# Fitting a nanobody to the ferric uptake regulation protein

A binding site that mixes greasy and charged groups asks for two kinds of chemistry at once. Nonpolar surface needs close covering, while any charge or backbone group that loses its water needs a new partner. The ferric uptake regulation protein of Pseudomonadota poses this problem where a helical surface bearing aliphatic, aromatic and basic side chains lies near a loop with acidic residues. All structures and binding effects described here come from computational prediction, and none has been measured.

Target sequence: MERMTRQRGAVIDALREAGRPLSPAEILAAAQHQVPSLGLATVYRNIRALVEGEQVHAVELPGQPDRYELSEVPGAATHRHYFQCLSCDRVFPLEGCPGHLEEITPPGFEVEHHELTLLGRCPDCASKPGKRRKAAARDH

Starting nanobody: QVQLQESGGGLVQAGGSLRLSCAVSGITSSGGAMYWYRQAPGKQRELVAIIFGDDYTEYADSAKGRFTISRDNTKNTVYLQMDNLKPEDTAVYYCNAFIGGKDYWGQGTQVTVSS

Modelled complex:
Amino acid sequence: MERMTRQRGAVIDALREAGRPLSPAEILAAAQHQVPSLGLATVYRNIRALVEGEQVHAVELPGQPDRYELSEVPGAATHRHYFQCLSCDRVFPLEGCPGHLEEITPPGFEVEHHELTLLGRCPDCASKPGKRRKAAARDH
Amino acid sequence: QVQLQESGGGLVQAGGSLRLSCAVSGITSSGGAMYWYRQAPGKQRELVAIIFGDDYTEYADSAKGRFTISRDNTKNTVYLQMDNLKPEDTAVYYCNAFIGGKDYWGQGTQVTVSS
């Protein structure tokens, strides 16, 4: 019971300090600073509990494993958009929503939802020469 | 809608091997984690193995060194290779996916290990 509270606290702290959606592997690496014996299965168990409790939400990415981030307000659905770096696979939140969606929507269509993920290179990766991506996408 | 279908269970003598398969359909992304759980009669369901992405795997202590989880993304299938089976491994084995913050479960496949 107390051990689970420490483990869950480490997961929450990892997400809070990152300020962006993290993969479970990224969460594990950060949380192991507090709980060195933490394993990936335990990270997943805590993520599932936090998602069920609406403290954390999943960030789905096209063709990519899910990421997770803290919900800003419990129970408030935040319509956020994301940037994915194709070089390092880190994911970053975008502020706001693009305008003018009505202008590109055919007449008579009612838009109920949209999704936007920008793909490119983050500042750290954009400043480096050489190969841009490891193997995140296939070019066959 | 996401559907999971396990196969490959059966009756095997102790020391034998089985390979379980979990076919995944109705999914448009490779996100999330895939799990194998098992549940013996009268016991709680327990985690056996997890795979996240292509390379991250972890096992319950009871499975380490004997079981191997893997996936084939071209077939959207997850496997559990079970070697050196023991009577204690007798259970219904369930495939589970945690994708988009939701849990999906298969119907299970029976594994029976005779002594």

Residues are numbered sequentially along each chain, without an antibody numbering scheme.

In the starting model, the nanobody's A33, I50 and F52 gather around target Y44, with F52 also reaching target P24. Nanobody Y56 and E58 meet the target around L40 and A41. Target R48 lies against nanobody Y35 and F98, hydrogen-bonds to N96 and forms a salt bridge with D103. F98 also touches target V51 and Y68, and the backbone of nanobody G100 hydrogen-bonds to target D66.

## S29I

S29I, in CDR1, is predicted to improve binding. The serine only grazes target L61 and G63, and the isoleucine has no consistent target contact, so direct burial does not explain the gain. The new contacts arise elsewhere: nanobody G31 makes a backbone-to-backbone hydrogen bond with target D66, and F98 settles against target I47. The branched side chain may favor a CDR1 shape that seats the nanobody better. The mutation is carried forward.

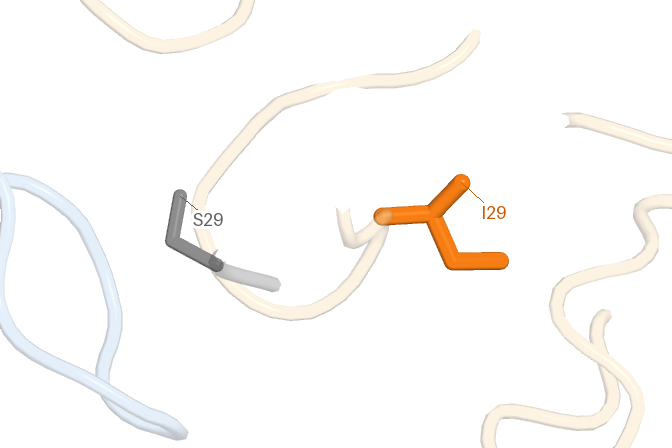
S29I, with the old binder laid onto the new pose and no target residue near enough to draw; close-ups show the old side chain in gray, the new one in orange and target residues in blue. In every panel, a dashed line is a polar contact in that particular model; some don't hold up in repeat predictions, and the text doesn't count them.

## I99Y

With I99Y in CDR3, the modelled interaction gets much weaker. Isoleucine is only just in reach of target D66, and tyrosine merely brushes D66 and E60. Meanwhile, nanobody Y35 loses the hydrogen bond it makes to target R48 in the best design so far, F52 loses contact with target A41, and F98 with target I47. Fitting a large ring beside the acidic loop probably shifts the nanobody away from its helical contacts. I99 stays.

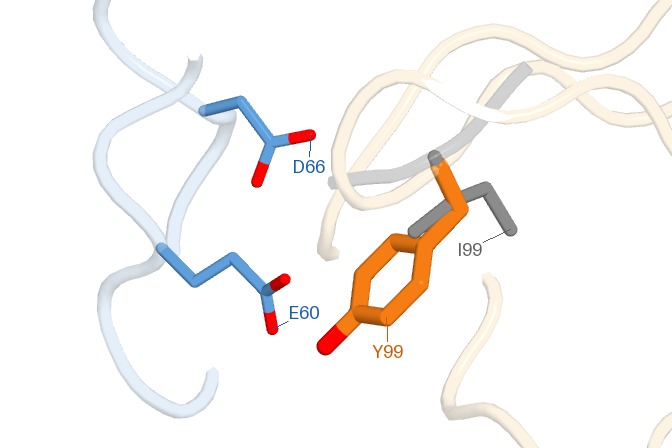
I99Y with target E60 and D66.

## F98L

F98L is computed to be strongly unfavorable. This CDR3 phenylalanine rests against target I47, R48 and Y68, whereas the leucine variant yields no reliable pose from which to read contacts. Leucine is also hydrophobic, but it is smaller and lacks a flat face. A plausible reading is that spanning an aliphatic side chain, an arginine and a tyrosine takes the breadth of an aromatic ring. F98 is retained.

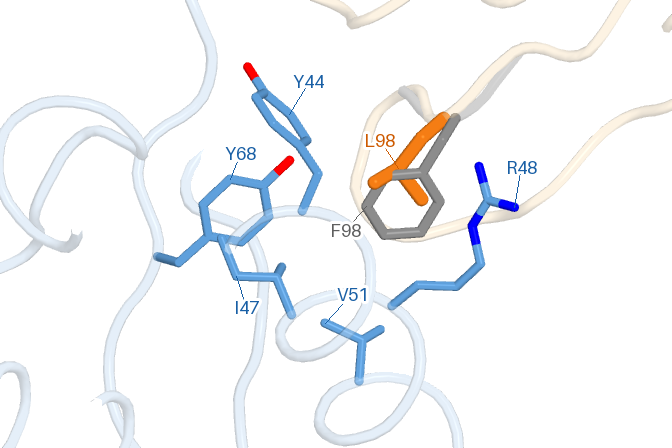
F98L among target Y44, I47, R48, V51 and Y68.

## Y35R

The Y35R variant is predicted to bind far worse. The CDR1 tyrosine both lies against target R48 and hydrogen-bonds to it, and with arginine in its place the complex cannot be modelled with confidence. The mutation removes a ring and a hydroxyl that suit a guanidinium group, and it brings a positive charge near another. Either change could account for the loss, and the tyrosine is kept.

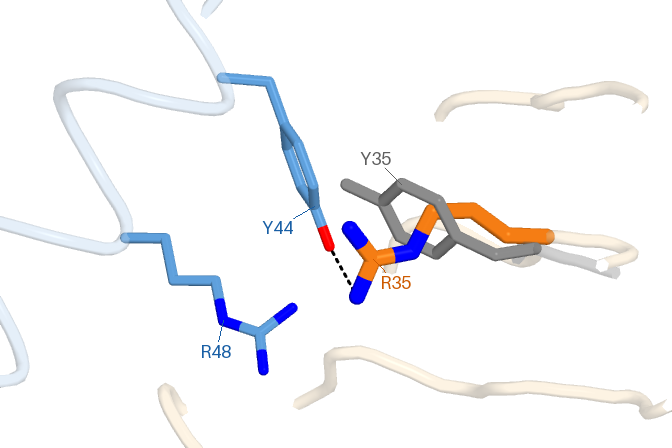
Y35R with target Y44 and R48.

## S30I

The modelled interaction gets stronger with S30I. The CDR1 serine skims target G63, Q64 and P65, while isoleucine makes firmer contact with G63. Nanobody F98 also gains contact with target Y44. Glycine leaves the loop backbone exposed, so a larger side chain can lie against it, though the benefit may equally come from the adjustment around F98. The best design so far becomes S29I+S30I.

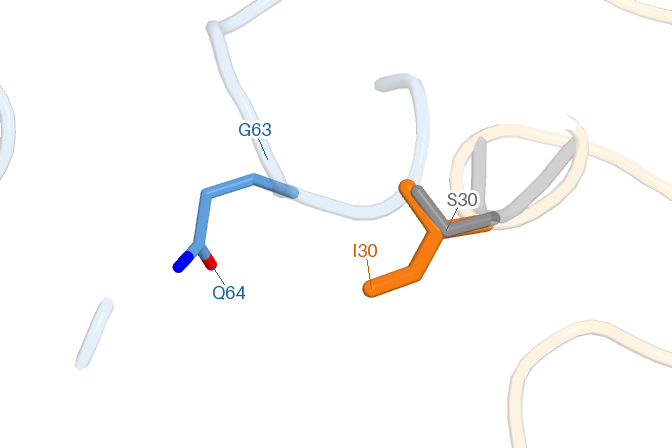
S30I beside target G63 and Q64.

## F52Y

F52Y leaves predicted binding about the same. Either ring at this CDR2 position covers target L40, A41 and Y44, and tyrosine adds a hydrogen bond to the A41 backbone. A hydroxyl must give up water to make such a bond, which may be why the extra contact brings no clear return. The design keeps phenylalanine.

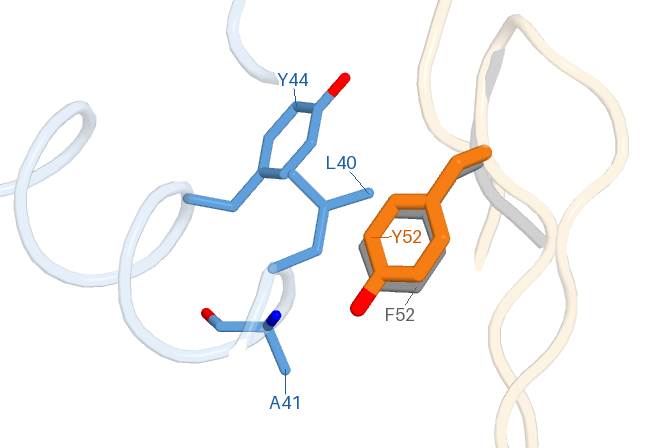
F52Y against target L40, A41 and Y44.

## G53R

G53R, also in CDR2, is predicted to impair binding severely. Glycine makes only glancing contact with target Y44. Arginine reaches target P65, but nanobody I30 loses its contact with target G63. The long, charged side chain may crowd the space where CDR1 meets the target loop, with no salt bridge to compensate. It is not carried forward.

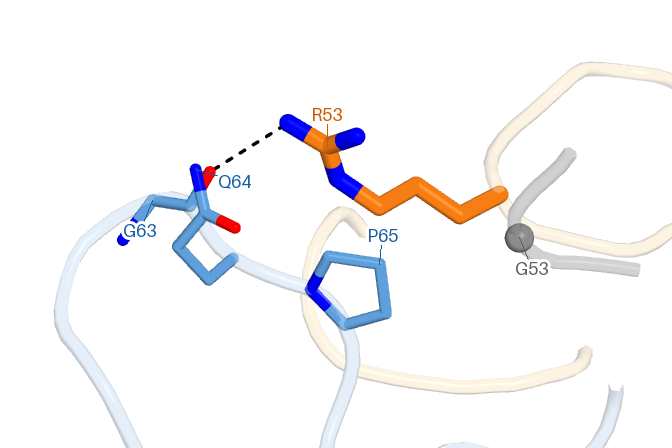
G53R near target G63, Q64 and P65.

## G101L

The CDR3 mutation G101L is computed to be highly unfavorable. Glycine sits at the edge of contact with target V51, A58 and D66, and the leucine variant has no trustworthy pose. Those light contacts could mean there is too little room for a side chain, or the loop may need a backbone conformation that glycine adopts easily. G101 remains.

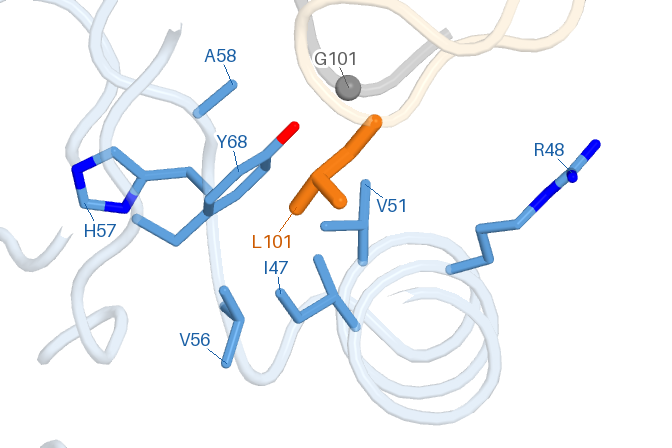
G101L laid onto the earlier design's pose, with target I47, R48, V51, V56, H57, A58 and Y68.

## G31I

Predicted binding is much worse with G31I. The CDR1 glycine's backbone hydrogen bond to target D66 gives way to an isoleucine contact with target P65. Nanobody F98 gains target V51 but loses I47, and nanobody I30 comes away from target G63. The branched side chain appears to prevent the close approach of the two backbones, and the new nonpolar contacts do not make up for it. The glycine stays.

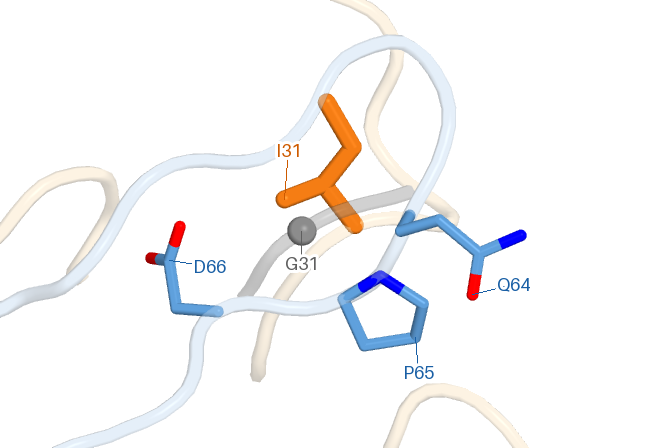
G31I beside target Q64, P65 and D66.

## G101P

G101P makes the modelled interaction far weaker. As with leucine, a design in which glycine lightly meets target V51, A58 and D66 gives way to one with no dependable pose. Proline is compact, but it still adds bulk and restricts the backbone. Together, the two variants suggest that this position needs glycine's small size, its flexibility or both, and it is left unchanged.

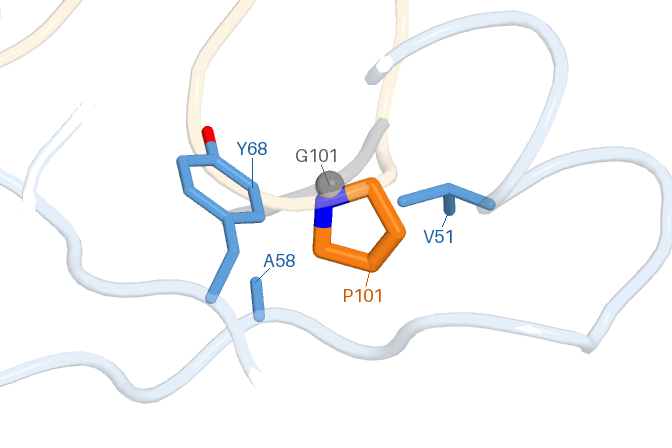
G101P laid onto the earlier design's pose, with target V51, A58 and Y68.

## G53P

The G53P variant is predicted to bind better. In place of glycine's faint contact with target Y44, proline rests against target P65, and nanobody D103 now nestles against target R48 as well as pairing with its charge. Arginine also reached P65, so that contact alone cannot explain the gain. Proline probably fits because it is short and uncharged, and it may also steady CDR2. The best design so far is now S29I+S30I+G53P.

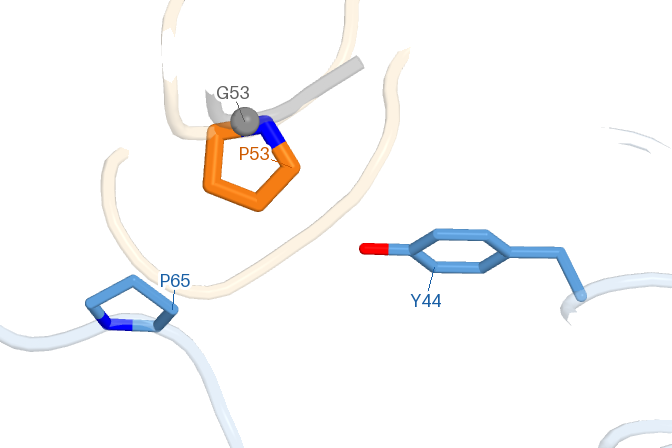
G53P with target Y44 and P65.

## F52Y beside P53

Next to the new proline, F52Y is computed to be essentially neutral. Tyrosine keeps phenylalanine's contacts with target L40 and Y44, and exchanges nonpolar contact with A41 for a hydrogen bond to its backbone. In both settings, then, the ring seems to matter more than the hydroxyl. F52 is retained.

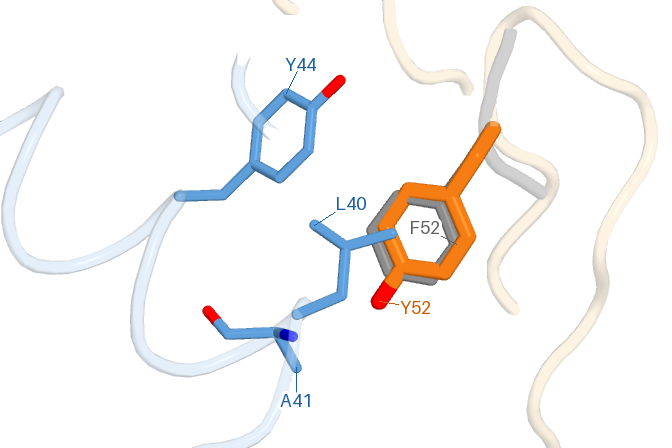
F52Y in the P53 background, with target L40, A41 and Y44.

## I30S

Restoring serine with I30S has little predicted effect on binding, although the contact with target G63 fades to a light touch. This is instructive, because the opposite mutation was computed to be favorable earlier. The designs differ by G53P, so the proline may now provide support that isoleucine once supplied, though the contacts do not establish this. With no gain from reverting, I30 stays.

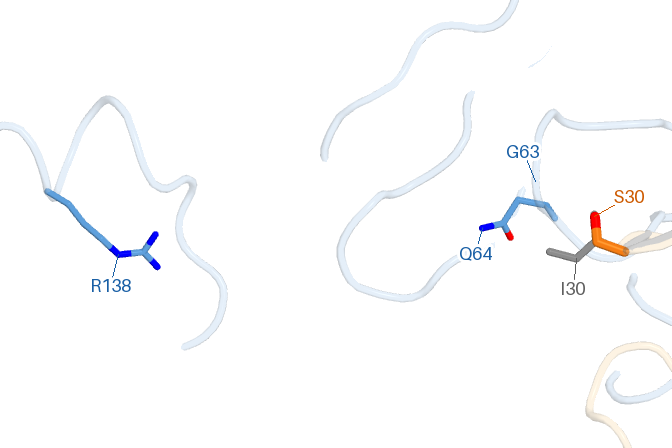
I30S with target G63, Q64 and R138.

## I30T

With I30T, the modelled interaction is about as strong as before. Threonine shares isoleucine's branching near the backbone and keeps the contact with target G63. Its hydroxyl carries no evident cost, which suggests that this position need not be wholly nonpolar. Isoleucine is kept.

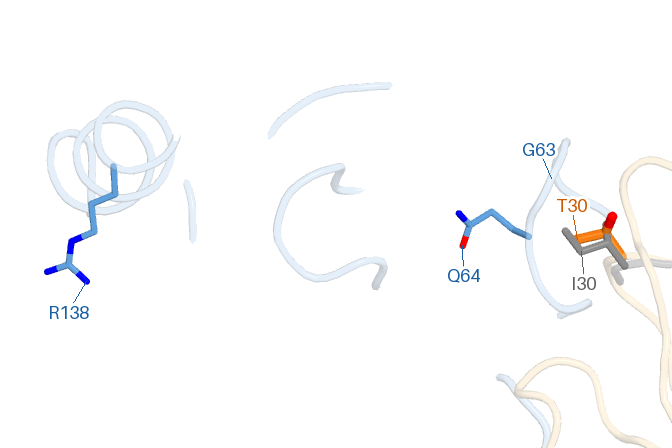
I30T with target G63, Q64 and R138.

## I30H

I30H is predicted to bind about equally well. Histidine preserves isoleucine's contact with target G63, extends to Q64 and hydrogen-bonds to the G63 backbone. As at position 52, an added hydrogen bond brings no clear benefit, perhaps because it only replaces one to water. The mutation is not adopted.

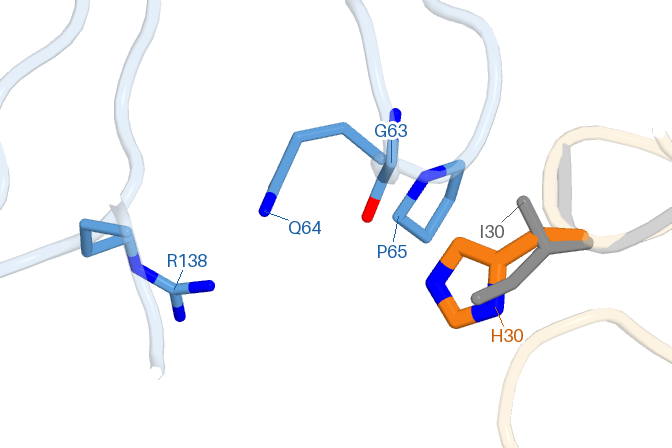
I30H with target G63, Q64, P65 and R138.

## The resulting design

The best design overall is S29I+S30I+G53P. It has a confidently modelled interface and is predicted to bind far better than the starting nanobody.

Final sequence: QVQLQESGGGLVQAGGSLRLSCAVSGITIIGGAMYWYRQAPGKQRELVAIIFPDDYTEYADSAKGRFTISRDNTKNTVYLQMDNLKPEDTAVYYCNAFIGGKDYWGQGTQVTVSS

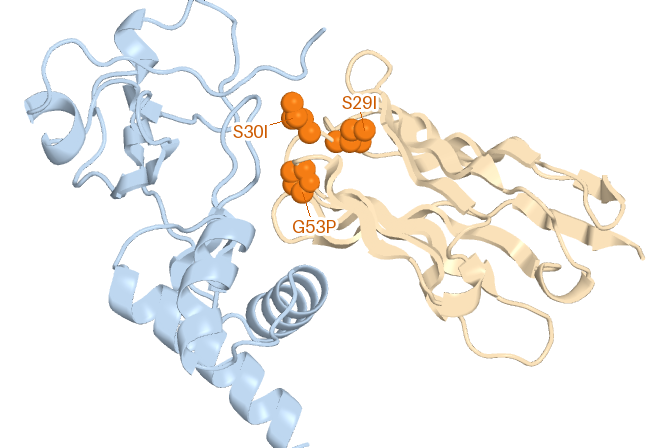
The whole final complex, with the target in pale blue, the binder in pale orange and side chains that differ from the start as orange spheres.

## What this target wants from a binder

On the target's helical surface, the predictions favor aromatic side chains. Nanobody F98 spans target Y44, I47, R48 and Y68, while F52, for which tyrosine serves about as well, covers target L40, A41 and Y44. The small nanobody residue A33 also meets Y44. Target R48 is held by the ring and hydroxyl of nanobody Y35, the amide of N96 and the negative charge of D103, although the last two were never varied.

At the target's loop, the predictions favor a close backbone approach. Nanobody G31 and G100 hydrogen-bond to target D66 through their backbones, and glycine is preferred at 101. A compact proline at 53 suits target P65, and isoleucine at 29 seems to help indirectly. With that proline present, position 30 accepts isoleucine, serine, threonine or histidine.

The models argue against trading the ring at 98 for leucine, placing arginine at 35 or 53, enlarging 99 to tyrosine, or adding bulk at 31 or 101. They favor preserving the aromatic contacts and the close fit to the loop over adding contacts that disturb them.